Student: The target is a heavy-metal-associated domain-containing protein from Actinomycetota: MSETTLSIPGIHCEHCQSSIEGALGELEGVRSARVSVPERTVDVDYDESVVDIDAIKDTILEQGYDLPA

The starting binder is an antibody Fv: VH: QVQLQQSGAELMKPGASVKISCKSTGYDFTEYWMEWIKQRPGHGLEWIGEIFAGAGLTNYNEKFKGKATFTADTSSNTAYMQLSSLTFEDSAVYYCARYDYEDDAVGMAYWGQGTSVTVSS VL: DIVMTQSPSSLSASLGGRVTITCKASQDVRNMVGWYQHRPGKGPRLLIHYASNLAPGIPSRFSGGGSGRDYSFNISNLEPEDIATYYCLQDFNTYTFGGGTKLEIK

Computed backbone of the complex, before any changes:
């Protein structure tokens, strides 16, 4: 099991939180995803044998959010 | 009452630097992003960037990287924007604004009164 | 960058009348559109957020709508204090203002 925190500058409200948490919650291997609106971050717990960080990032990008380099 | 009070007008020479302040009252300064906006006469509004004082985070519009630098002082609840290497194109009114994320207002809900910067030789 | 194309750039209308201002985004902005009023000598004021929600204290004669890439803003029963420049803003991915609409009342 791995945990990561991703910065997502486009998190501005509850609607952004729902979109990201919903999409990551549907991704196999993700145990939990928790957005902080004030900090504009998501904390993701995932099974690295099932899903990798690139798949998590791609899911966020598919929702239309940029990820900093 | 939430208030953003900006520093006064500045008359500057080309090549100088200027620092604009935005003092916050009536809320927890560390829980909100502060936005900076430029308004040139006849050119509308343009986003410069933002600072989150609670974690020392900044984001800049690529156009303003190297021009604008944001800082904040949490002991005085004051955000600052420094503009460097001033040119005539930097003559504008500059606003600070608090970005709100609560259900009853999502957006730039509170604005400072504006700071006029005039760059003249 | 997301471009917000605002139309028209200026309007002239009568007291008690109605105006419509539009913004078209270069991509879907998921209703993350706000409308702002800017009177000369004052800071801008948030009128509408999330495409259609009135900000606190804003009269219901202001309204907004749309979705996806196409958004609209309406003022009904125009009053003299409505003389201002109006801006849309997308706040889905960074922030982009529309070019503004200068409203005059004749």

Where do they meet?

Tutor: All structures and binding outcomes here are computed, not measured. Numbering is sequential along each chain; binder residues are marked VH or VL, and the rest are the target's. VL faces His12 through His15 and Gln63 through Asp66. VH also reaches His12 and Cys13, and covers Val37 through Arg40.

Student: Would the VL D91T/Y95W variant be a stronger or a weaker candidate?

Tutor: Much weaker, by prediction. Originally, the VL Asp91 backbone and VL Tyr95 both hydrogen-bond to His12. The variant has no reliable pose. Tryptophan might crowd His12, but either substitution could be responsible.

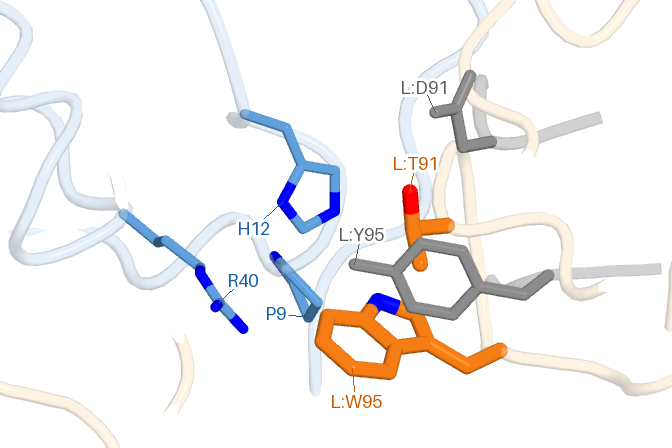
VL D91T/Y95W, with old side chains gray, new ones orange, and target Pro9, His12 and Arg40 blue. Here and below, any dashes link polar atoms that lie close in one sampled model; the text follows the consensus of the predictions, so the two can differ.

Student: Could VL D91R/Y95F give a tighter hold?

Tutor: No, a looser hold is predicted. VL Arg91 keeps the backbone bond and rests against His12 and Cys13, but VL Phe95 lacks the hydroxyl for bonding to His12. VH Val106 also leaves Cys13, and VL Arg30 releases Gln63. These losses may outweigh the new contacts.

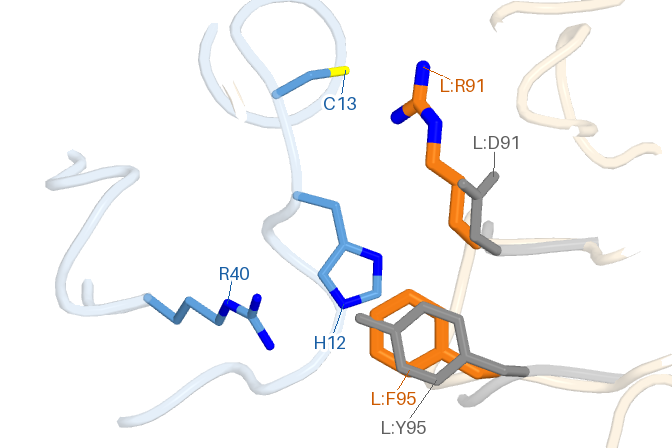
VL D91R/Y95F beside target His12, Cys13 and Arg40.

Student: Consider VH V106I/VL D91E. Does it raise, lower, or preserve binding?

Tutor: It raises predicted binding and becomes the running best. Both positions keep their contacts, while VH Tyr101 reaches Cys13, VL Met32 reaches Cys16, and VL Asn93 bonds to the Gly64 backbone. Slightly larger side chains of similar chemistry may settle the fit.

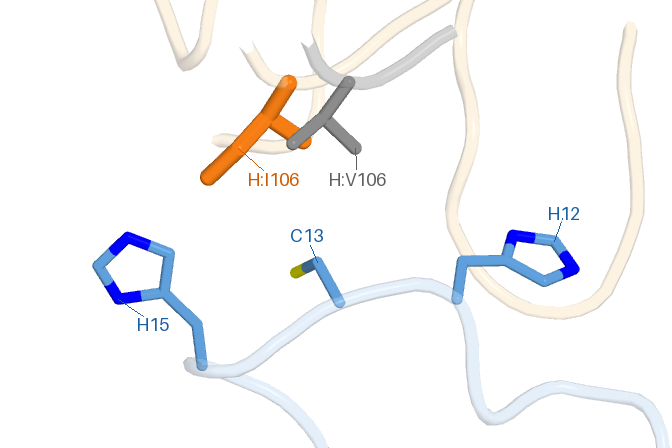
VH V106I beside target His12, Cys13 and His15.

Student: Would swapping the running best for VL Y50N/N93L improve our hit?

Tutor: No, a large setback is predicted, with no dependable pose. VL Tyr50 normally lies against His15, and VL Asn93 bonds to the Gly64 and Asp66 backbones. Leucine's side chain cannot make those bonds, and losing the ring probably costs packing too.

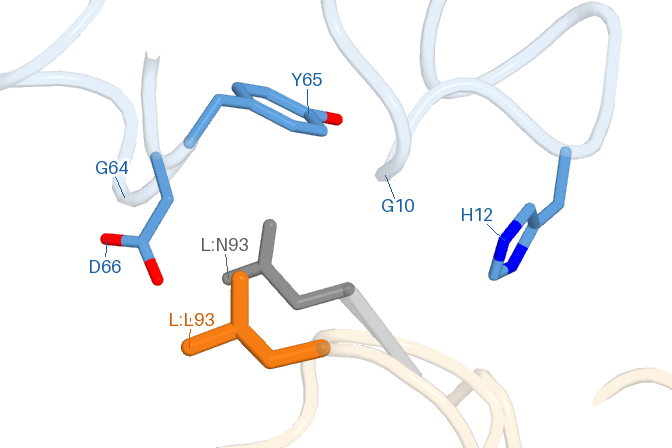
VL N93L near target Gly64, Tyr65 and Asp66.

Student: Tell me whether VH F52L/VL N93F affects binding.

Tutor: It seems to: modelled binding weakens sharply. VH Leu52 still covers Pro38 and adds Glu39, but VL Phe93 abandons the Gly64–Asp66 loop for Pro9. The lost hydrogen bonds are the likelier cause.

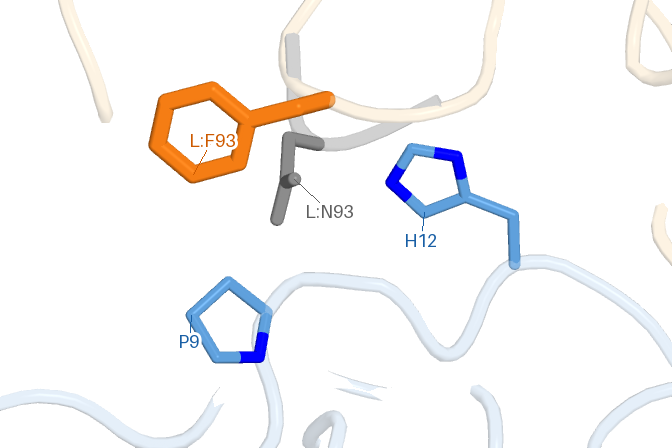
VL N93F near target Pro9 and His12, with the old binder overlaid on the new pose.

Student: Would VH Y101P/VL N93Y be a gain or a loss?

Tutor: A large predicted loss. VH Pro101 gains a backbone bond with Glu14 but gives up Val37 and Pro38. VL Tyr93 leaves the Gly64–Asp66 loop for Pro9, and VL Glu91 releases His12. The new contacts apparently cannot compensate.

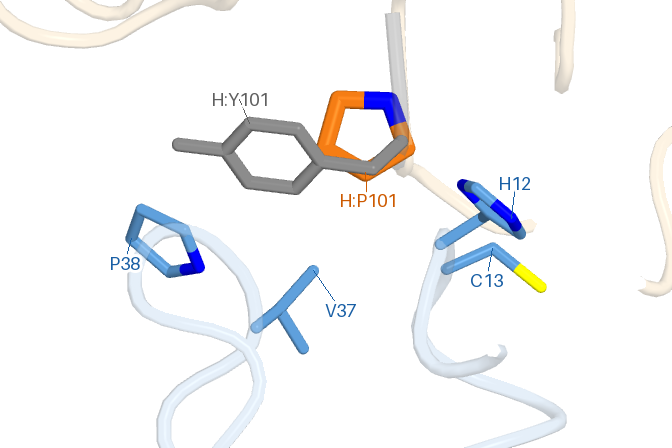
VH Y101P near target Cys13, Val37 and Pro38.

Student: Would VH F52P/Y101N be a stronger or a weaker candidate?

Tutor: Far weaker, the prediction suggests, and no trustworthy pose emerges. Both original rings lean on Pro38, so removing them plausibly strips that nonpolar patch of its cover.

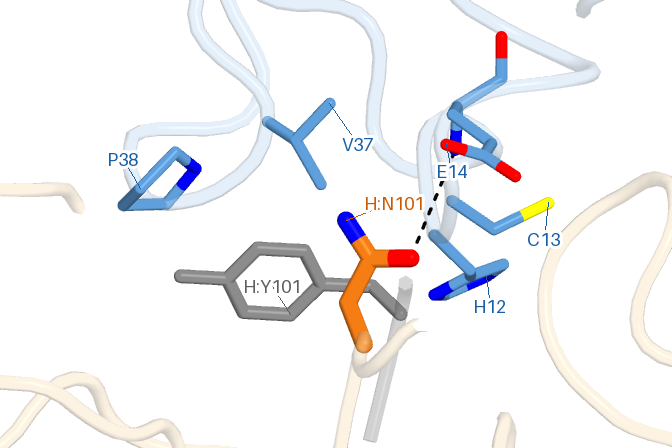
VH Y101N near target Cys13, Val37 and Pro38.

Student: Could VH F52Y/L57Y tighten the hold?

Tutor: Yes, a tighter hold is expected, making this the running best. VH Tyr52 keeps a ring on Pro38 and extends to Glu39, which VH residue 57 only grazes before and after. VL Tyr50 gains a hydrogen bond to His15, though VH Tyr101 leaves Cys13. Tyrosine's polar tip may suit the patch's charged edge.

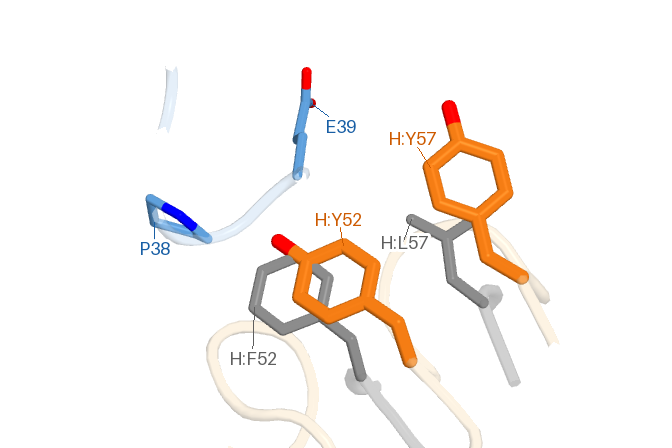
VH F52Y/L57Y beside target Pro38 and Glu39.

Student: Does VH Y99K/VL Y50F raise, lower, or preserve binding?

Tutor: It greatly lowers predicted binding. VH Lys99 trades ring packing on His12 for a bond to its backbone, while VL Phe50 touches His15 without hydrogen-bonding. VL Asn93 also loses its bonds to the target backbone. Each could contribute.

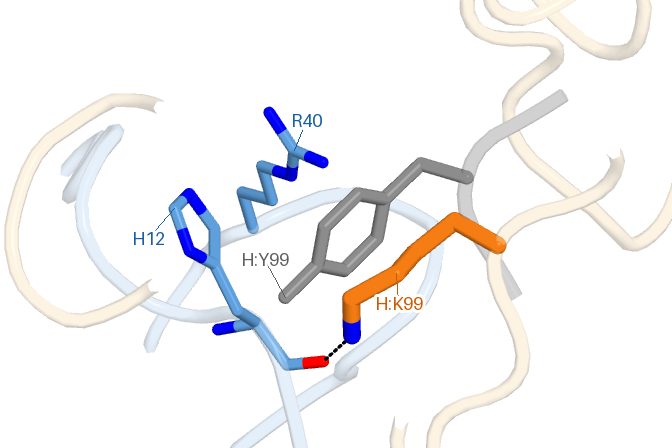
VH Y99K beside target His12 and Arg40.

Student: Would switching to VH Y52R/VL E91S improve our hit?

Tutor: No, it is a major computed setback. VH Arg52 adds a salt bridge to Glu39 and a bond to the Pro38 backbone, and VL Ser91 retains the His12 bond. That looks favorable, so the cost may lie with VL Asn93, which loses its Tyr65 packing and its bonds to the neighboring backbone.

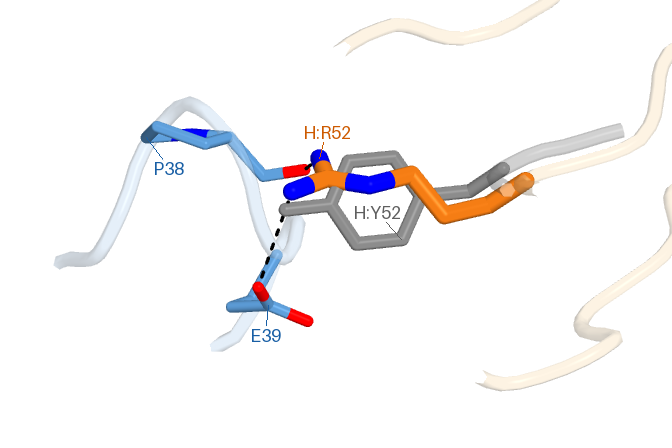
VH Y52R beside target Pro38 and Glu39.

Student: Does VH E50L/D103W affect binding?

Tutor: It seems to: predicted binding weakens greatly. VH Trp103 removes a like-charge pairing with Glu14 and contacts Glu14, His15 and Ser18. However, VH Leu50 forfeits the Arg40 salt bridge, the pose shifts, and VL Met32 leaves both cysteines. That bridge may anchor the binder.

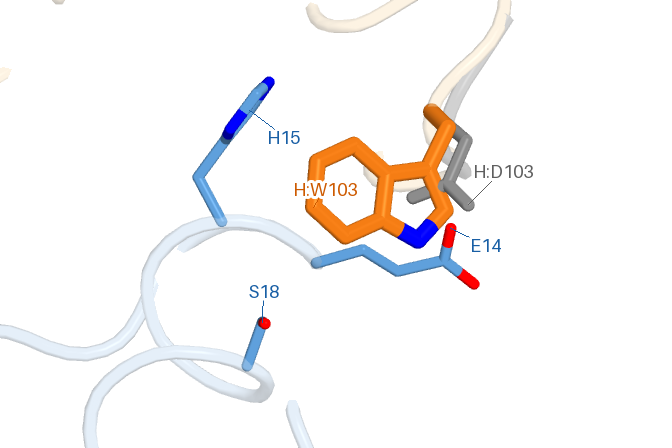
VH D103W near target Glu14, His15 and Ser18, with the old binder overlaid on the new pose.

Student: Would VH Y99E/VL Y95F be a gain or a loss?

Tutor: A large loss, as modelled. VH Glu99 hydrogen-bonds to His12 and pairs with Arg40, but no longer packs against His12. VL Phe95 drops hydrogen bonds to both, and VL Asn93 slips from Gly64 and Tyr65. The added salt bridge seems insufficient.

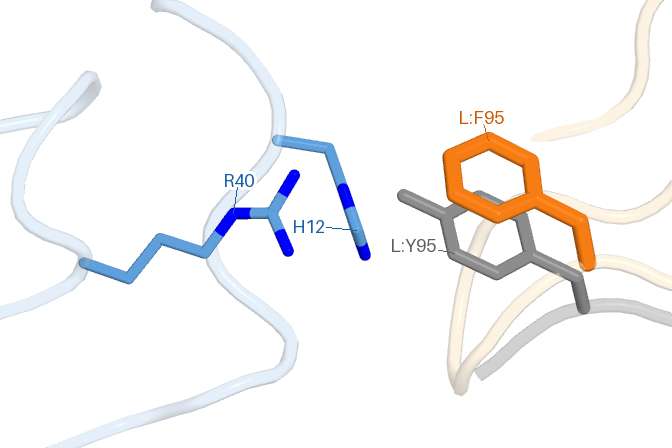
VL Y95F beside target His12 and Arg40.

Student: Would VH D100S/VL T94V be stronger or weaker?

Tutor: Much weaker in the prediction. Neither version of VH residue 100 steadily contacts the target, and VL residue 94 only brushes it, so direct contacts don't explain this. VL Asn93 again loses its bonds to the target backbone, perhaps through altered loop shape.

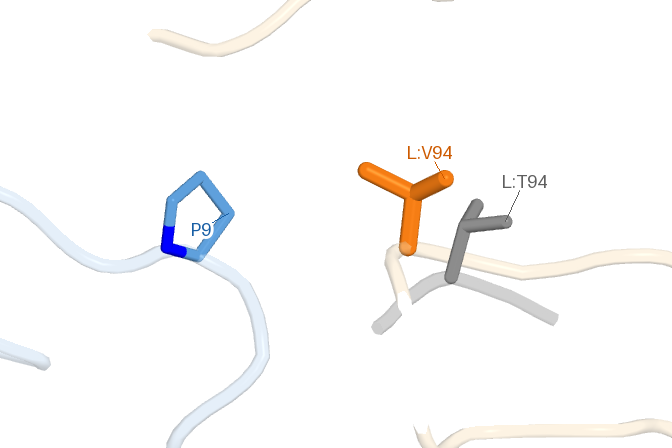
VL T94V near target Pro9.

Student: Could VH Y52L/Y101E give a tighter hold?

Tutor: No, a far looser one is predicted, without a credible pose. Both rings on Pro38 disappear, and glutamate probably suits nonpolar Val37 and Pro38 poorly.

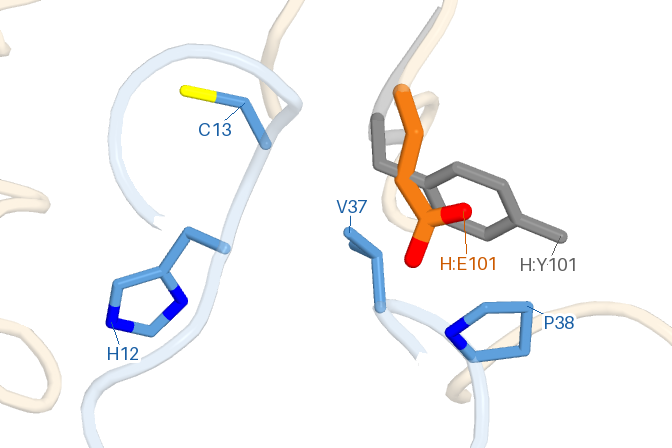
VH Y101E near target Cys13, Val37 and Pro38.

Student: Consider VH Y99H/VL Y95F. Does it raise, lower, or preserve binding?

Tutor: It raises computed binding and becomes the running best. VH His99 keeps a ring against His12 and adds a hydrogen bond to Arg40, possibly offsetting the bonds VL Phe95 loses. The VH Y99E/VL Y95F trial differs only at VH position 99, so histidine is favored over glutamate there.

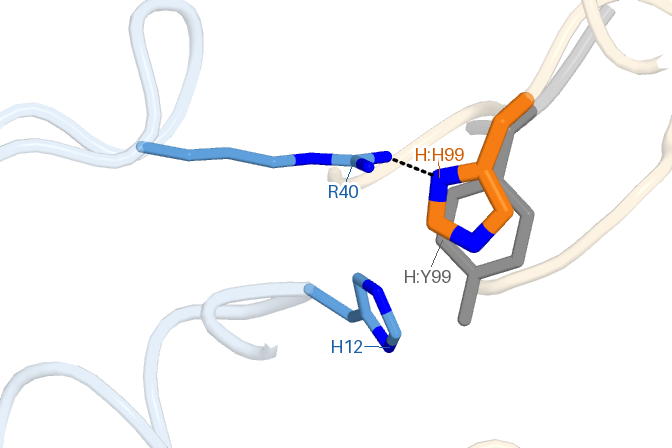
VH Y99H beside target His12 and Arg40.

Student: Would adopting VL M32P/N93G improve our hit?

Tutor: No, a severe setback is predicted. VL Pro32 loses Cys13 and Cys16, while VL Gly93 loses the Gly64–Asp66 loop. Both probably lack the necessary reach and may alter the binder's loops.

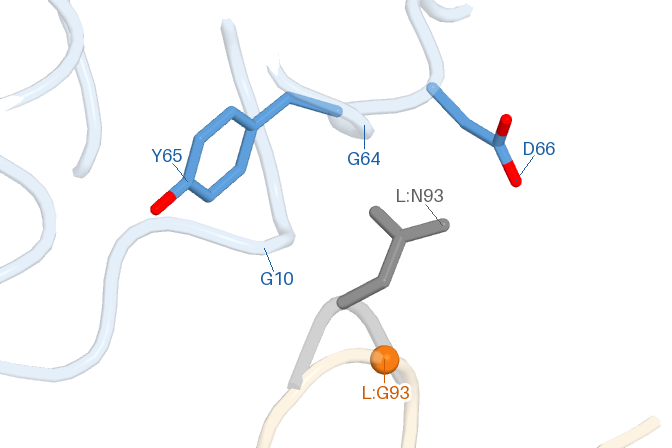
VL N93G near target Gly64, Tyr65 and Asp66.

Student: Which design is best overall?

Tutor: The one carrying VH F52Y/L57Y/Y99H/V106I and VL D91E/Y95F, predicted to bind far better than the start: VH: QVQLQQSGAELMKPGASVKISCKSTGYDFTEYWMEWIKQRPGHGLEWIGEIYAGAGYTNYNEKFKGKATFTADTSSNTAYMQLSSLTFEDSAVYYCARHDYEDDAIGMAYWGQGTSVTVSS VL: DIVMTQSPSSLSASLGGRVTITCKASQDVRNMVGWYQHRPGKGPRLLIHYASNLAPGIPSRFSGGGSGRDYSFNISNLEPEDIATYYCLQEFNTFTFGGGTKLEIK

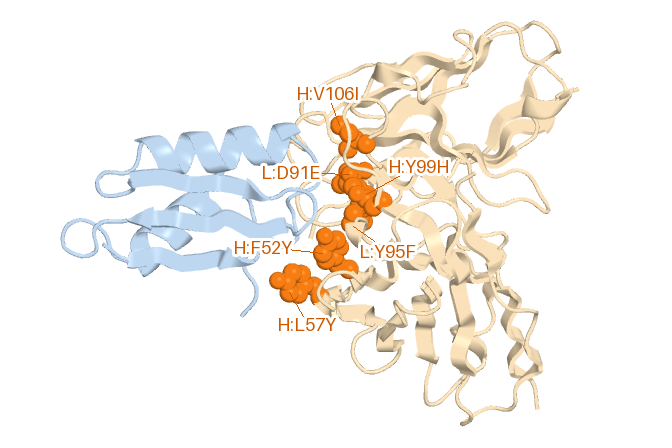
The final complex, with the target pale blue, the binder pale orange and substituted side chains as orange spheres.

Student: What does this target want from a binder?

Tutor: The predictions favor aromatic rings at VH 52 and 101 over Pro38, and VH His99 with VL Phe95 against His12. They favor hydrophobic VH Ile106 and VL Met32 at the cysteines, VL Tyr50 on His15, and acidic VH Glu35 and VH Glu50 opposite Arg40. VL Glu91 holds His12 through its backbone, while small, polar VL Asn93 bonds to the Gly64–Asp66 backbone.

Substitutions come in pairs, so individual roles are mostly inferred. Still, the predictions favor conservative changes, and disfavor removing those rings, disturbing VL Asn93 or its loop, or gaining new contacts at the expense of established ones.